The target is the phosphocarrier protein HPr from Eubacteriales: MESFTYTIKCEIGIHARPAAMLVKQTQSYTSEVILSAQGKRANAKKLLAVLKLGVSKEVKVTVTLEGPDEAKEAQILEQYFQKNL

The starting antibody Fv (heavy chain H: and light chain L:, each numbered sequentially; target residues carry no prefix): VH: EVQLVESGGGLVQPGGSLRLSCAASGFTYSLYFMNWVRQAPGKGLEWVSYIFNGGPLTYYADSVKGRFTISRDNAKNSLYLQMNSLRAEDTAVYYCARLILKLRGGHYISSIQYWGQGTLVTVSS VL: DIVMTQSPLSLPVTPGEPASISCRSSQSLVLFSGINDLDWYLQKPGQSPQLLIYLASNRYSGVPDRFSGSGSGTDFTLKISRVEAEDVGVYYCMQSTDSPTFGQGTRLEIK

Predicted starting complex, target first:
């Protein structure tokens, strides 16, 4: 299991197009990917679930990956958050 | 006025294929997620699939995964359902449905606001 | 998958009397803000479904105020304060926290 936290800097948060792009990214992973925020969890490969987390700017998100490629995918995904979110 | 008109239903044998279409009008089609929902004769509603307004993010009920493919053409305001390897239990009226996905006061509304009249698919020997 | 269970499945009512329909989910439908992600739909005879209530308790545009929704977590109720002949049909609850699922429906009939 790999995990990281990130405080969202994107002005619109994880909504609309940022949410869709994140889901496209995670759907390419072999790992299970879970976003946790505001006391709720969502499968990061499922668009409606991600949107309904209600993640706006300044919300702290915990990302958890579990799978055979978790270490590599966690590193890639953390860089993705830093660049895009 | 929002209109959704399904077509392409009919009688098909088990293992066969059928392609459903839905023509949308009266709204900016490319802004909305679109759904297929079905209802077997005398039975309740079953969600089948939805597609993101920007494609190609698609989602399916377990009962149809690997057999059905949802797609859309935003230039033609059209939604499609390609149904392969059809089974008797796929017999139903298929509704095209517009999902309203709206952030209001920090909360998503993800309701099926508009429904077509449906097209009947019968899978029988 | 979240299983939605309605009761009763058949509800004969006398016009002018109240009616109550229960919906139970296999998992909590509460979103982060305390809002419950549950809709109610009505399918009148020979018609397509129509939205009645969204987010558990909000009436959709044009829905008469005799319809009200309540509940939280896993238990939800649709109430009709005074049933009218036009209220006949099948009522469905639906959740969309992830993949949408419907209850099996409650058939409301005039007796």
């Amino acid at each position: 299991m790999e995990s990281f936290t990130y405080t969202i800097k994107c002005e619109i948060g994880i909504h609309a197009r940022p949410a869709a792009m994140l889901v496209k990214q995670t759907q390419s992973y072999t790992s299970e990917v879970i976003l946790s925020a505001q006391g709720k969890r969502a499968n990061a490969k499922k668009l409606l679930a991600v949107l309904k987390l209600g993640v706006s700017k300044e919300v702290k998100v915990t990302v958890t990956l579990e799978g055979p490629d978790e270490a590599k995918e966690a590193q890639i995904l953390e860089q993705y958050f830093q660049k895009n979110l | 006025e929002v209109q959704l008109v399904e077509s392409g239903g009919g009688l098909v044998q088990p293992g066969g294929s059928l392609r459903l279409s839905c023509a949308a009008s009266g709204f900016t089609y490319s802004l909305y997620f679109m759904n297929w929902v079905r209802q077997a004769p005398g039975k309740g509603l079953e969600w089948v699939s939805y597609i993101f307004n920007g494609g190609p993010l698609t989602y399916y009920a377990d009962s149809v995964k690997g057999r059905f493919t949802i797609s859309r053409d935003n230039a033609k305001n059209s939604l499609y359902l390609q149904m392969n390897s059809l089974r008797a239990e796929d017999t139903a009226v298929y509704y095209c449905a517009r999902l309203i996905l709206k952030l209001r006061g920090g909360h998503y509304i993800s309701s099926i606001q508009y429904w077509g009249q449906g097209t009947l698919v019968t899978v029988s020997s | 998958d979240i299983v939605m269970t309605q009761s009763p499945l058949s509800l004969p009512v006398t016009p002018g009397e109240p009616a109550s329909i229960s919906c139970r989910s296999s998992q909590s439908l509460v979103l982060f803000s305390g809002i419950n992600d549950l809709d109610w739909y009505l399918q009148k005879p020979g018609q397509s479904p129509q939205l009645l209530i969204y987010l558990a308790s909000n009436r959709y545009s044009g829905v008469p105020d005799r319809f009200s929704g309540s509940g939280s977590g896993t238990d939800f109720t649709l109430k009709i304060s005074r049933v009218e002949a036009e209220d006949v049909g099948v009522y469905y609850c639906m959740q969309s926290t992830d993949s949408p699922t419907f209850g099996q429906g409650t058939r409301l009939e005039i007796k």

All structures and binding changes here come from a computer model's assessment of predicted interfaces, not from measurement.

What does H:S110->Y do in CDR-H3?

Prediction: The edit is predicted to be severely damaging, and the starting design remains the template. The serine hydrogen-bonds to target K52, whereas the tyrosine design yields no reliable complex. A large ring may not fit where a small hydroxyl meets the lysine.

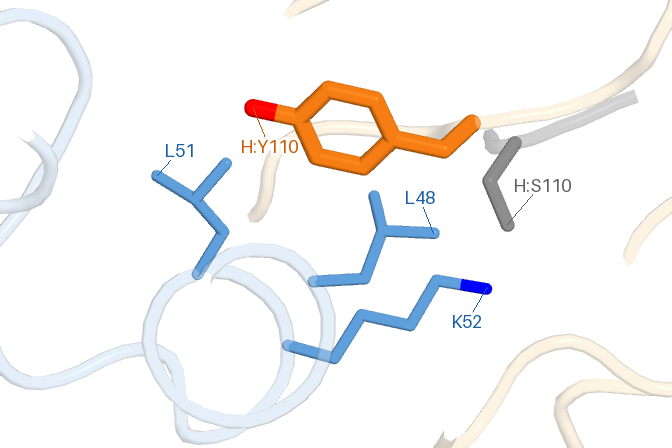
H:S110->Y near target L48, L51 and K52, with the old side chain gray, the new one orange and target residues blue. Each close-up shows one of several predicted models, with close polar atoms joined by dashes; the text counts only contacts that most of the models share.

How does H:G55->L + L:Y60->F fare?

Prediction: This design is expected to be a stronger binder and becomes the template. In CDR-H2, leucine reaches A20 and M21 on a target helix, where glycine had no lasting contact, although H:L101 loses L51. Position L:60 in CDR-L2 has no stable contact either way. Added hydrophobic burial is the likely gain, but neither edit is tested alone.

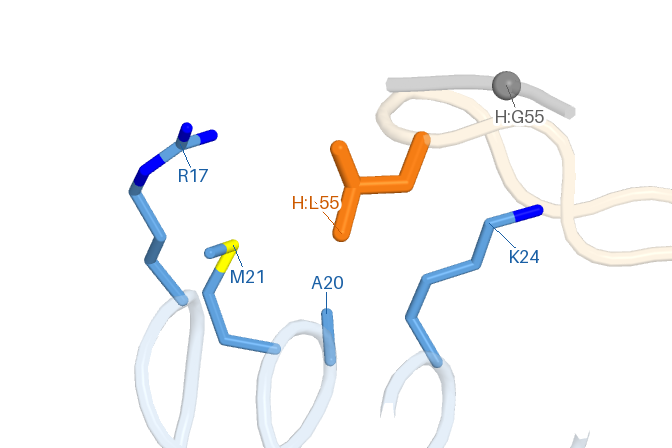
H:G55->L with target R17, A20, M21 and K24.

What follows from H:Y59->W in CDR-H2?

Prediction: The edit is predicted to be tolerated, with no real change, so the template stays. Tryptophan still lies against K46 and L47 and bonds to the K45 backbone. Tyrosine's hydrogen bonds to Q27 and the L47 backbone disappear, suggesting that they contribute little.

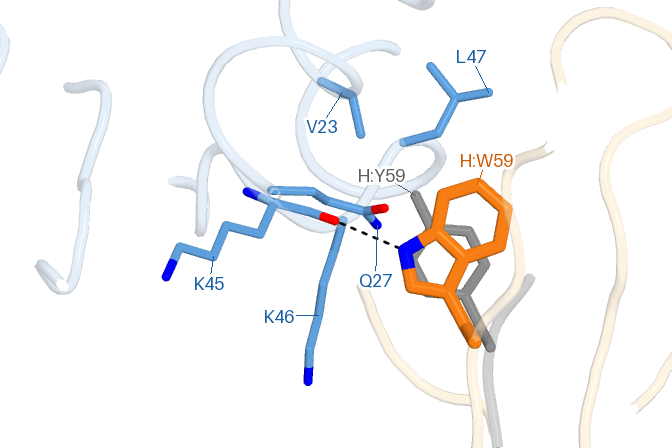
H:Y59->W with target V23, Q27, K45, K46 and L47.

What about L:S96->H in CDR-L3?

Prediction: The calculation disfavors it, and it is dropped. Histidine keeps serine's hydrogen bonds to K52, so direct contacts do not explain the result. Elsewhere, H:L101 loses L48 and L:F32 loses Q38, hinting that the larger side chain shifts the fit.

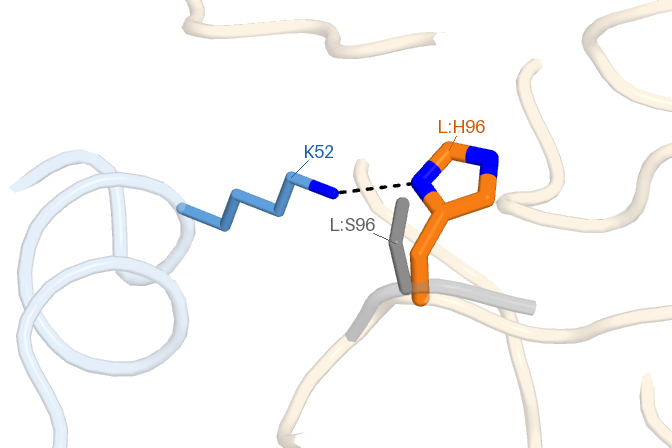
L:S96->H with target K52.

Where does H:L55->G + H:S110->I lead?

Prediction: A much weaker binder is expected, and the template stands. The edits remove the leucine covering A20 and M21 and the hydroxyl bonding to K52, and no dependable complex emerges. Since the starting design docked with glycine at H:55, suspicion falls on isoleucine, which, like tyrosine, is bulkier than serine.

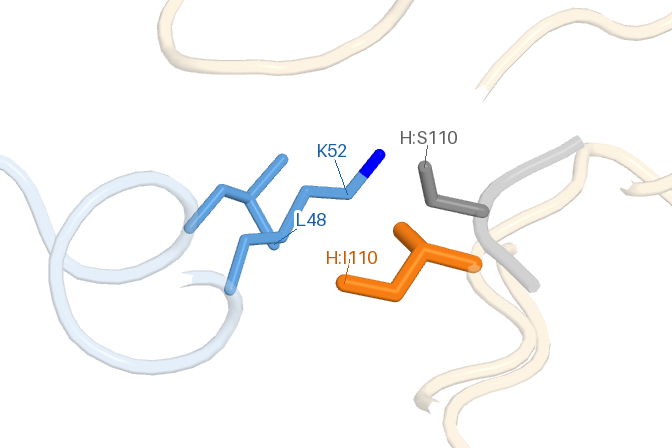
H:S110->I with target L48 and K52.

What happens with H:Y50->F + H:Y59->F, both in CDR-H2?

Prediction: Losing these hydroxyls is predicted to be tolerated but brings no gain, so the tyrosines stay. H:F50 still touches L48. H:F59 gives up its hydrogen bonds, keeps K46 and L47, and adds V23. The rings seem to do most of the work.

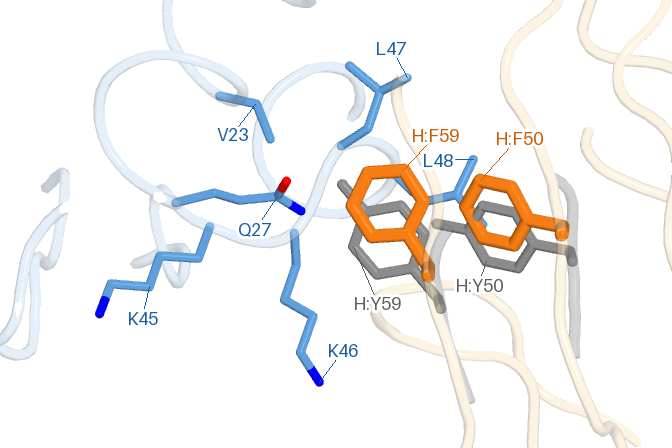
H:Y50->F + H:Y59->F with target V23, Q27 and K45 to L48.

How does H:Y108->W + L:T97->K compare?

Prediction: The pair is disfavored by the calculation and set aside. In CDR-H3, tryptophan retains the H15 hydrogen bond and contact with L51 but loses K52. Position L:97 in CDR-L3 only grazes L48, A49 and K52 with either residue, while L:S99 loses its bond to K46. Ring shape or added positive charge near target lysines could be responsible.

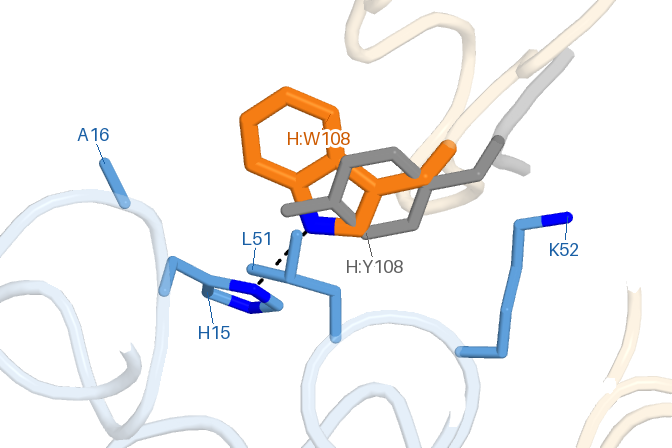
H:Y108->W with target H15, A16, L51 and K52.

What comes of H:L55->Y + L:F32->Y?

Prediction: This design is expected to be a weaker binder and is not kept. Tyrosine at H:55 loses leucine's hold on A20 and M21, while L:Y32 in CDR-L1 meets Q38, L53 and G54 just as phenylalanine does. The uncovered helix patch is the likelier cause, though the edits are not separated.

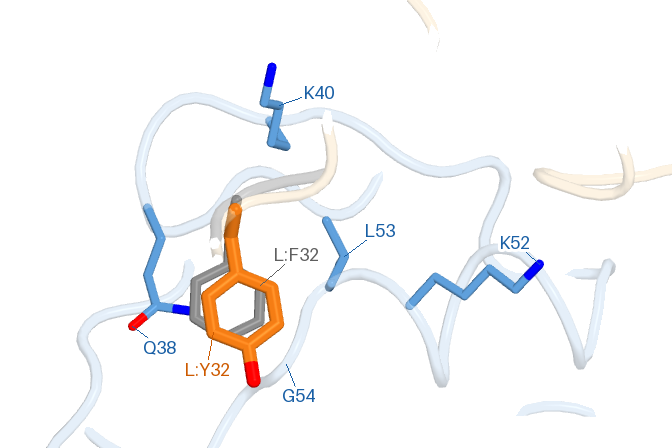
L:F32->Y with target Q38, K40, K52, L53 and G54.

What is the effect of L:S99->D in CDR-L3?

Prediction: The edit is predicted to be advantageous and joins the template. Serine's hydrogen bond to K46 becomes a salt bridge, although neighboring L:D98 loses its close packing with that lysine. A carboxylate probably complements the positive charge better than a neutral hydroxyl.

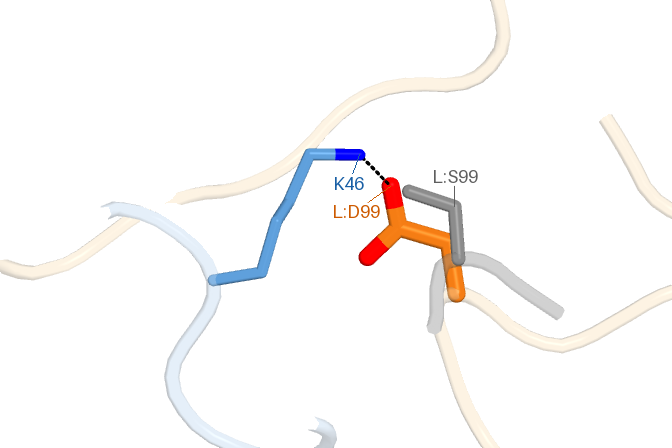
L:S99->D with target K46.

How does H:Y108->D fare in CDR-H3?

Prediction: The calculation disfavors this edit, so tyrosine stays. Aspartate still hydrogen-bonds to H15 and touches L51, but no longer rests against H15 or K52, and CDR-L1 loses contacts with K52 and L53. As with tryptophan, the H15 bond survives while K52 contact goes, suggesting that the ring's fit matters.

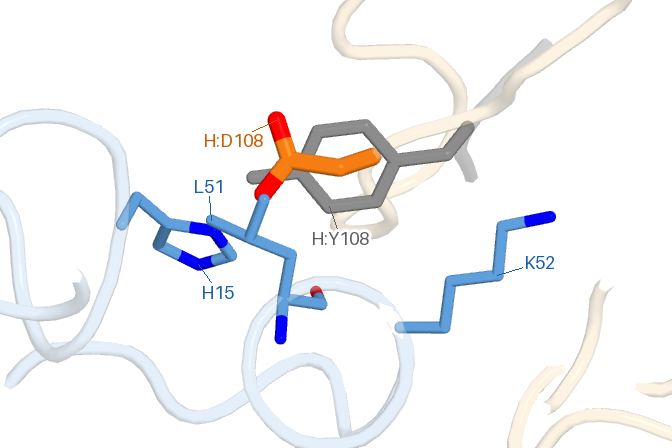
H:Y108->D with target H15, L51 and K52.

What does H:M34->E + L:S96->T bring?

Prediction: A stronger binder is expected, and both edits are carried forward. Position H:34 in CDR-H1 has no lasting target contact before or after. L:T96 trades serine's K52 hydrogen bonds for contact with L48, though those bonds return in later models. H:F33 also gains L48, while H:L101 loses it. Threonine's methyl may suit this hydrophobic spot, but the credit cannot be divided.

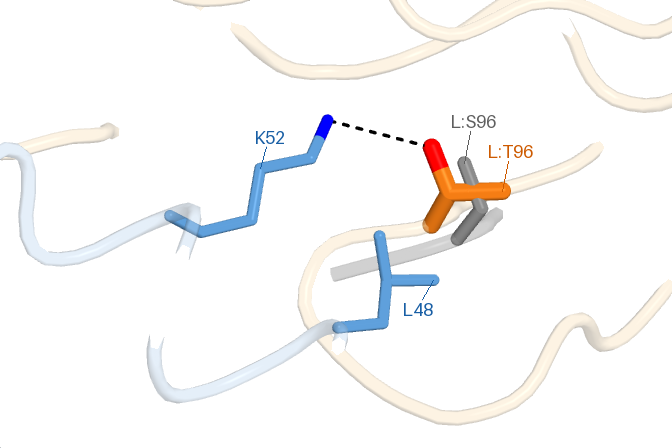
L:S96->T with target L48 and K52.

What about H:Y59->F + L:D98->Y?

Prediction: The combination is predicted to be damaging and is discarded. H:F59 again loses the hydrogen bonds while touching K46 and L47. In CDR-L3, tyrosine forfeits aspartate's salt bridge to K46 and finds no stable replacement. Because H:F59 was tolerated in an earlier pair, L:Y98 is the likelier cause.

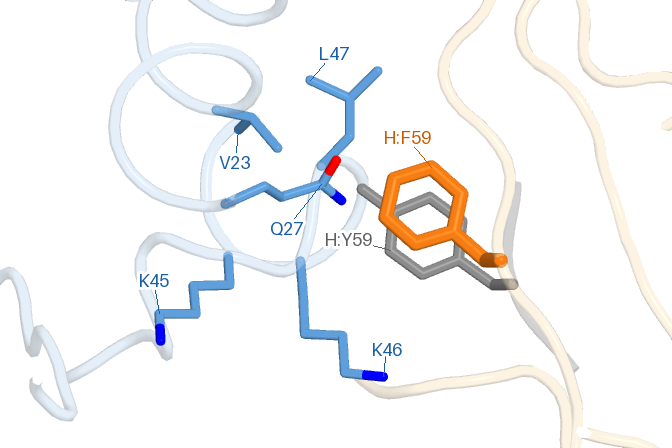
H:Y59->F with target V23, Q27, K45, K46 and L47.

What happens with H:G54->L + H:L57->V in CDR-H2?

Prediction: Favored by the calculation, this design becomes the template. H:L54 reaches A16, which glycine did not, and the smaller H:V57 keeps A20, V23, K24 and L47. H:F52 also gains A16, and H:Y50 bonds to the L47 and L48 backbone as H:Y59 loses its hydrogen bonds. Together the edits may seat the loop more snugly.

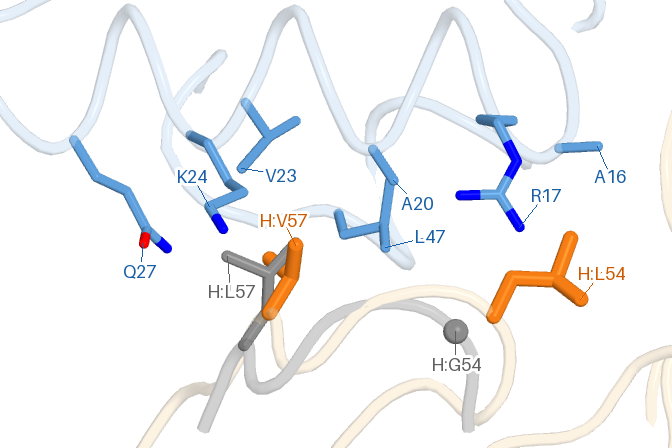
H:G54->L + H:L57->V with target A16, R17, A20, V23, K24, Q27 and L47.

Where does H:V57->W lead?

Prediction: The design is expected to be a far weaker binder, so valine stays. Tryptophan adds a hydrogen bond to the A20 backbone but loses V23. H:Y50's backbone bonds and H:F52's contact with A16 also vanish. A site that accepts leucine or valine seems too tight for an indole.

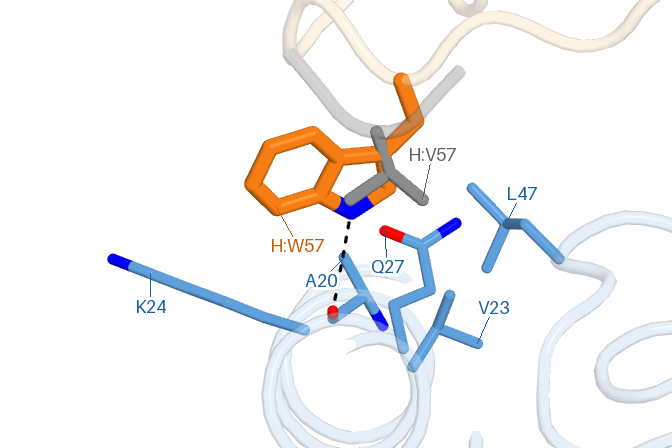
H:V57->W with target A20, V23, K24, Q27 and L47.

How does H:L31->Y + L:T96->Y compare?

Prediction: The calculation disfavors the pair, leaving the template unchanged. In CDR-H1, H:Y31 firms up a marginal contact with A16, but H:L54 loses that residue. L:Y96 lies against L48 and K52 without the K52 hydrogen bonds threonine makes in this template, and L:P100 loses L48. Either ring may be displacing a neighbor.

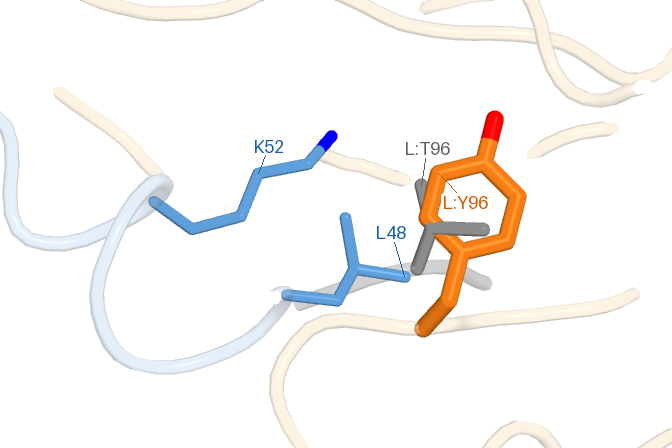
L:T96->Y with target L48 and K52.

What do L:V30->L + L:F32->W do in CDR-L1?

Prediction: They are predicted to be tolerated, with essentially no change, and are not adopted. L:30 bonds to K40 through its backbone, which leucine preserves. Tryptophan keeps Q38 and G54 and swaps packing against L53 for a hydrogen bond to its backbone, apparently an even trade.

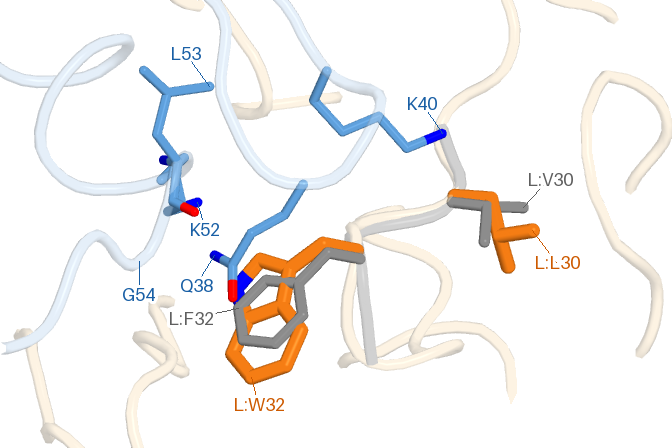
L:V30->L + L:F32->W with target Q38, K40, K52, L53 and G54.

What is the effect of L:D98->Q in CDR-L3?

Prediction: The calculation neither favors nor disfavors it, and aspartate stays. Glutamine replaces the K46 salt bridge with a hydrogen bond and also touches A49. With L:D99 next door, a neutral polar partner seems sufficient here, whereas tyrosine lost contact altogether.

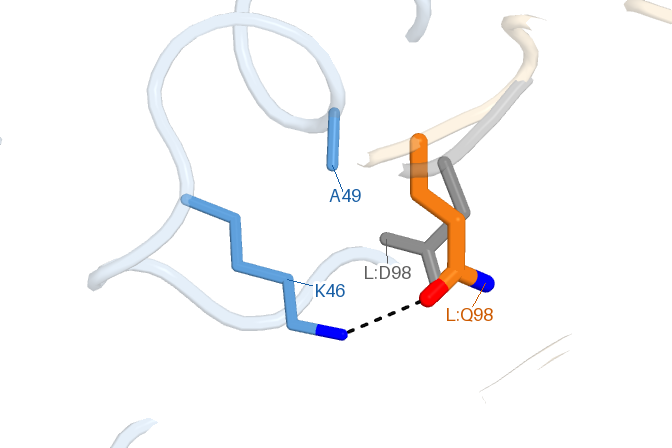
L:D98->Q with target K46 and A49.

The best design carries H:M34->E + H:G54->L + H:G55->L + H:L57->V + L:Y60->F + L:S96->T + L:S99->D. Its interface is modelled with confidence, and it is expected to be a much stronger binder than the starting design.

Its sequence: VH: EVQLVESGGGLVQPGGSLRLSCAASGFTYSLYFENWVRQAPGKGLEWVSYIFNLLPVTYYADSVKGRFTISRDNAKNSLYLQMNSLRAEDTAVYYCARLILKLRGGHYISSIQYWGQGTLVTVSS VL: DIVMTQSPLSLPVTPGEPASISCRSSQSLVLFSGINDLDWYLQKPGQSPQLLIYLASNRFSGVPDRFSGSGSGTDFTLKISRVEAEDVGVYYCMQTTDDPTFGQGTRLEIK

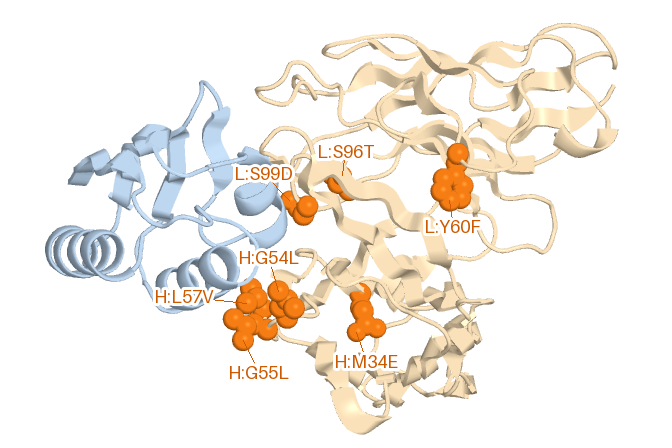
The final complex, with the target pale blue, the binder pale orange and side chains that differ from the start as orange spheres.

Against this target, the predictions favor hydrophobic cover of the helical surface, with polar partners for the nearby lysines. Aliphatic side chains at H:54, H:55 and H:57 cover A16, A20, M21 and V23, while aromatics at H:33, H:50 and H:52 meet L47 and L48. H:108 does best as tyrosine against H15 and L51. H:59 and L:32 accept more than one kind of aromatic ring.

For K52, the favored designs supply small hydroxyl residues at H:110 and L:96, alongside the salt bridge from L:D37. For K46, they supply aspartate at L:99 and an acidic or amide side chain at L:98.

The predictions argue against bulk at H:110 and L:96, tryptophan at H:57 and, less certainly, tyrosine at H:55 or L:98. An extra hydrogen bond is unlikely to repay a side chain that disturbs its neighbors' fit.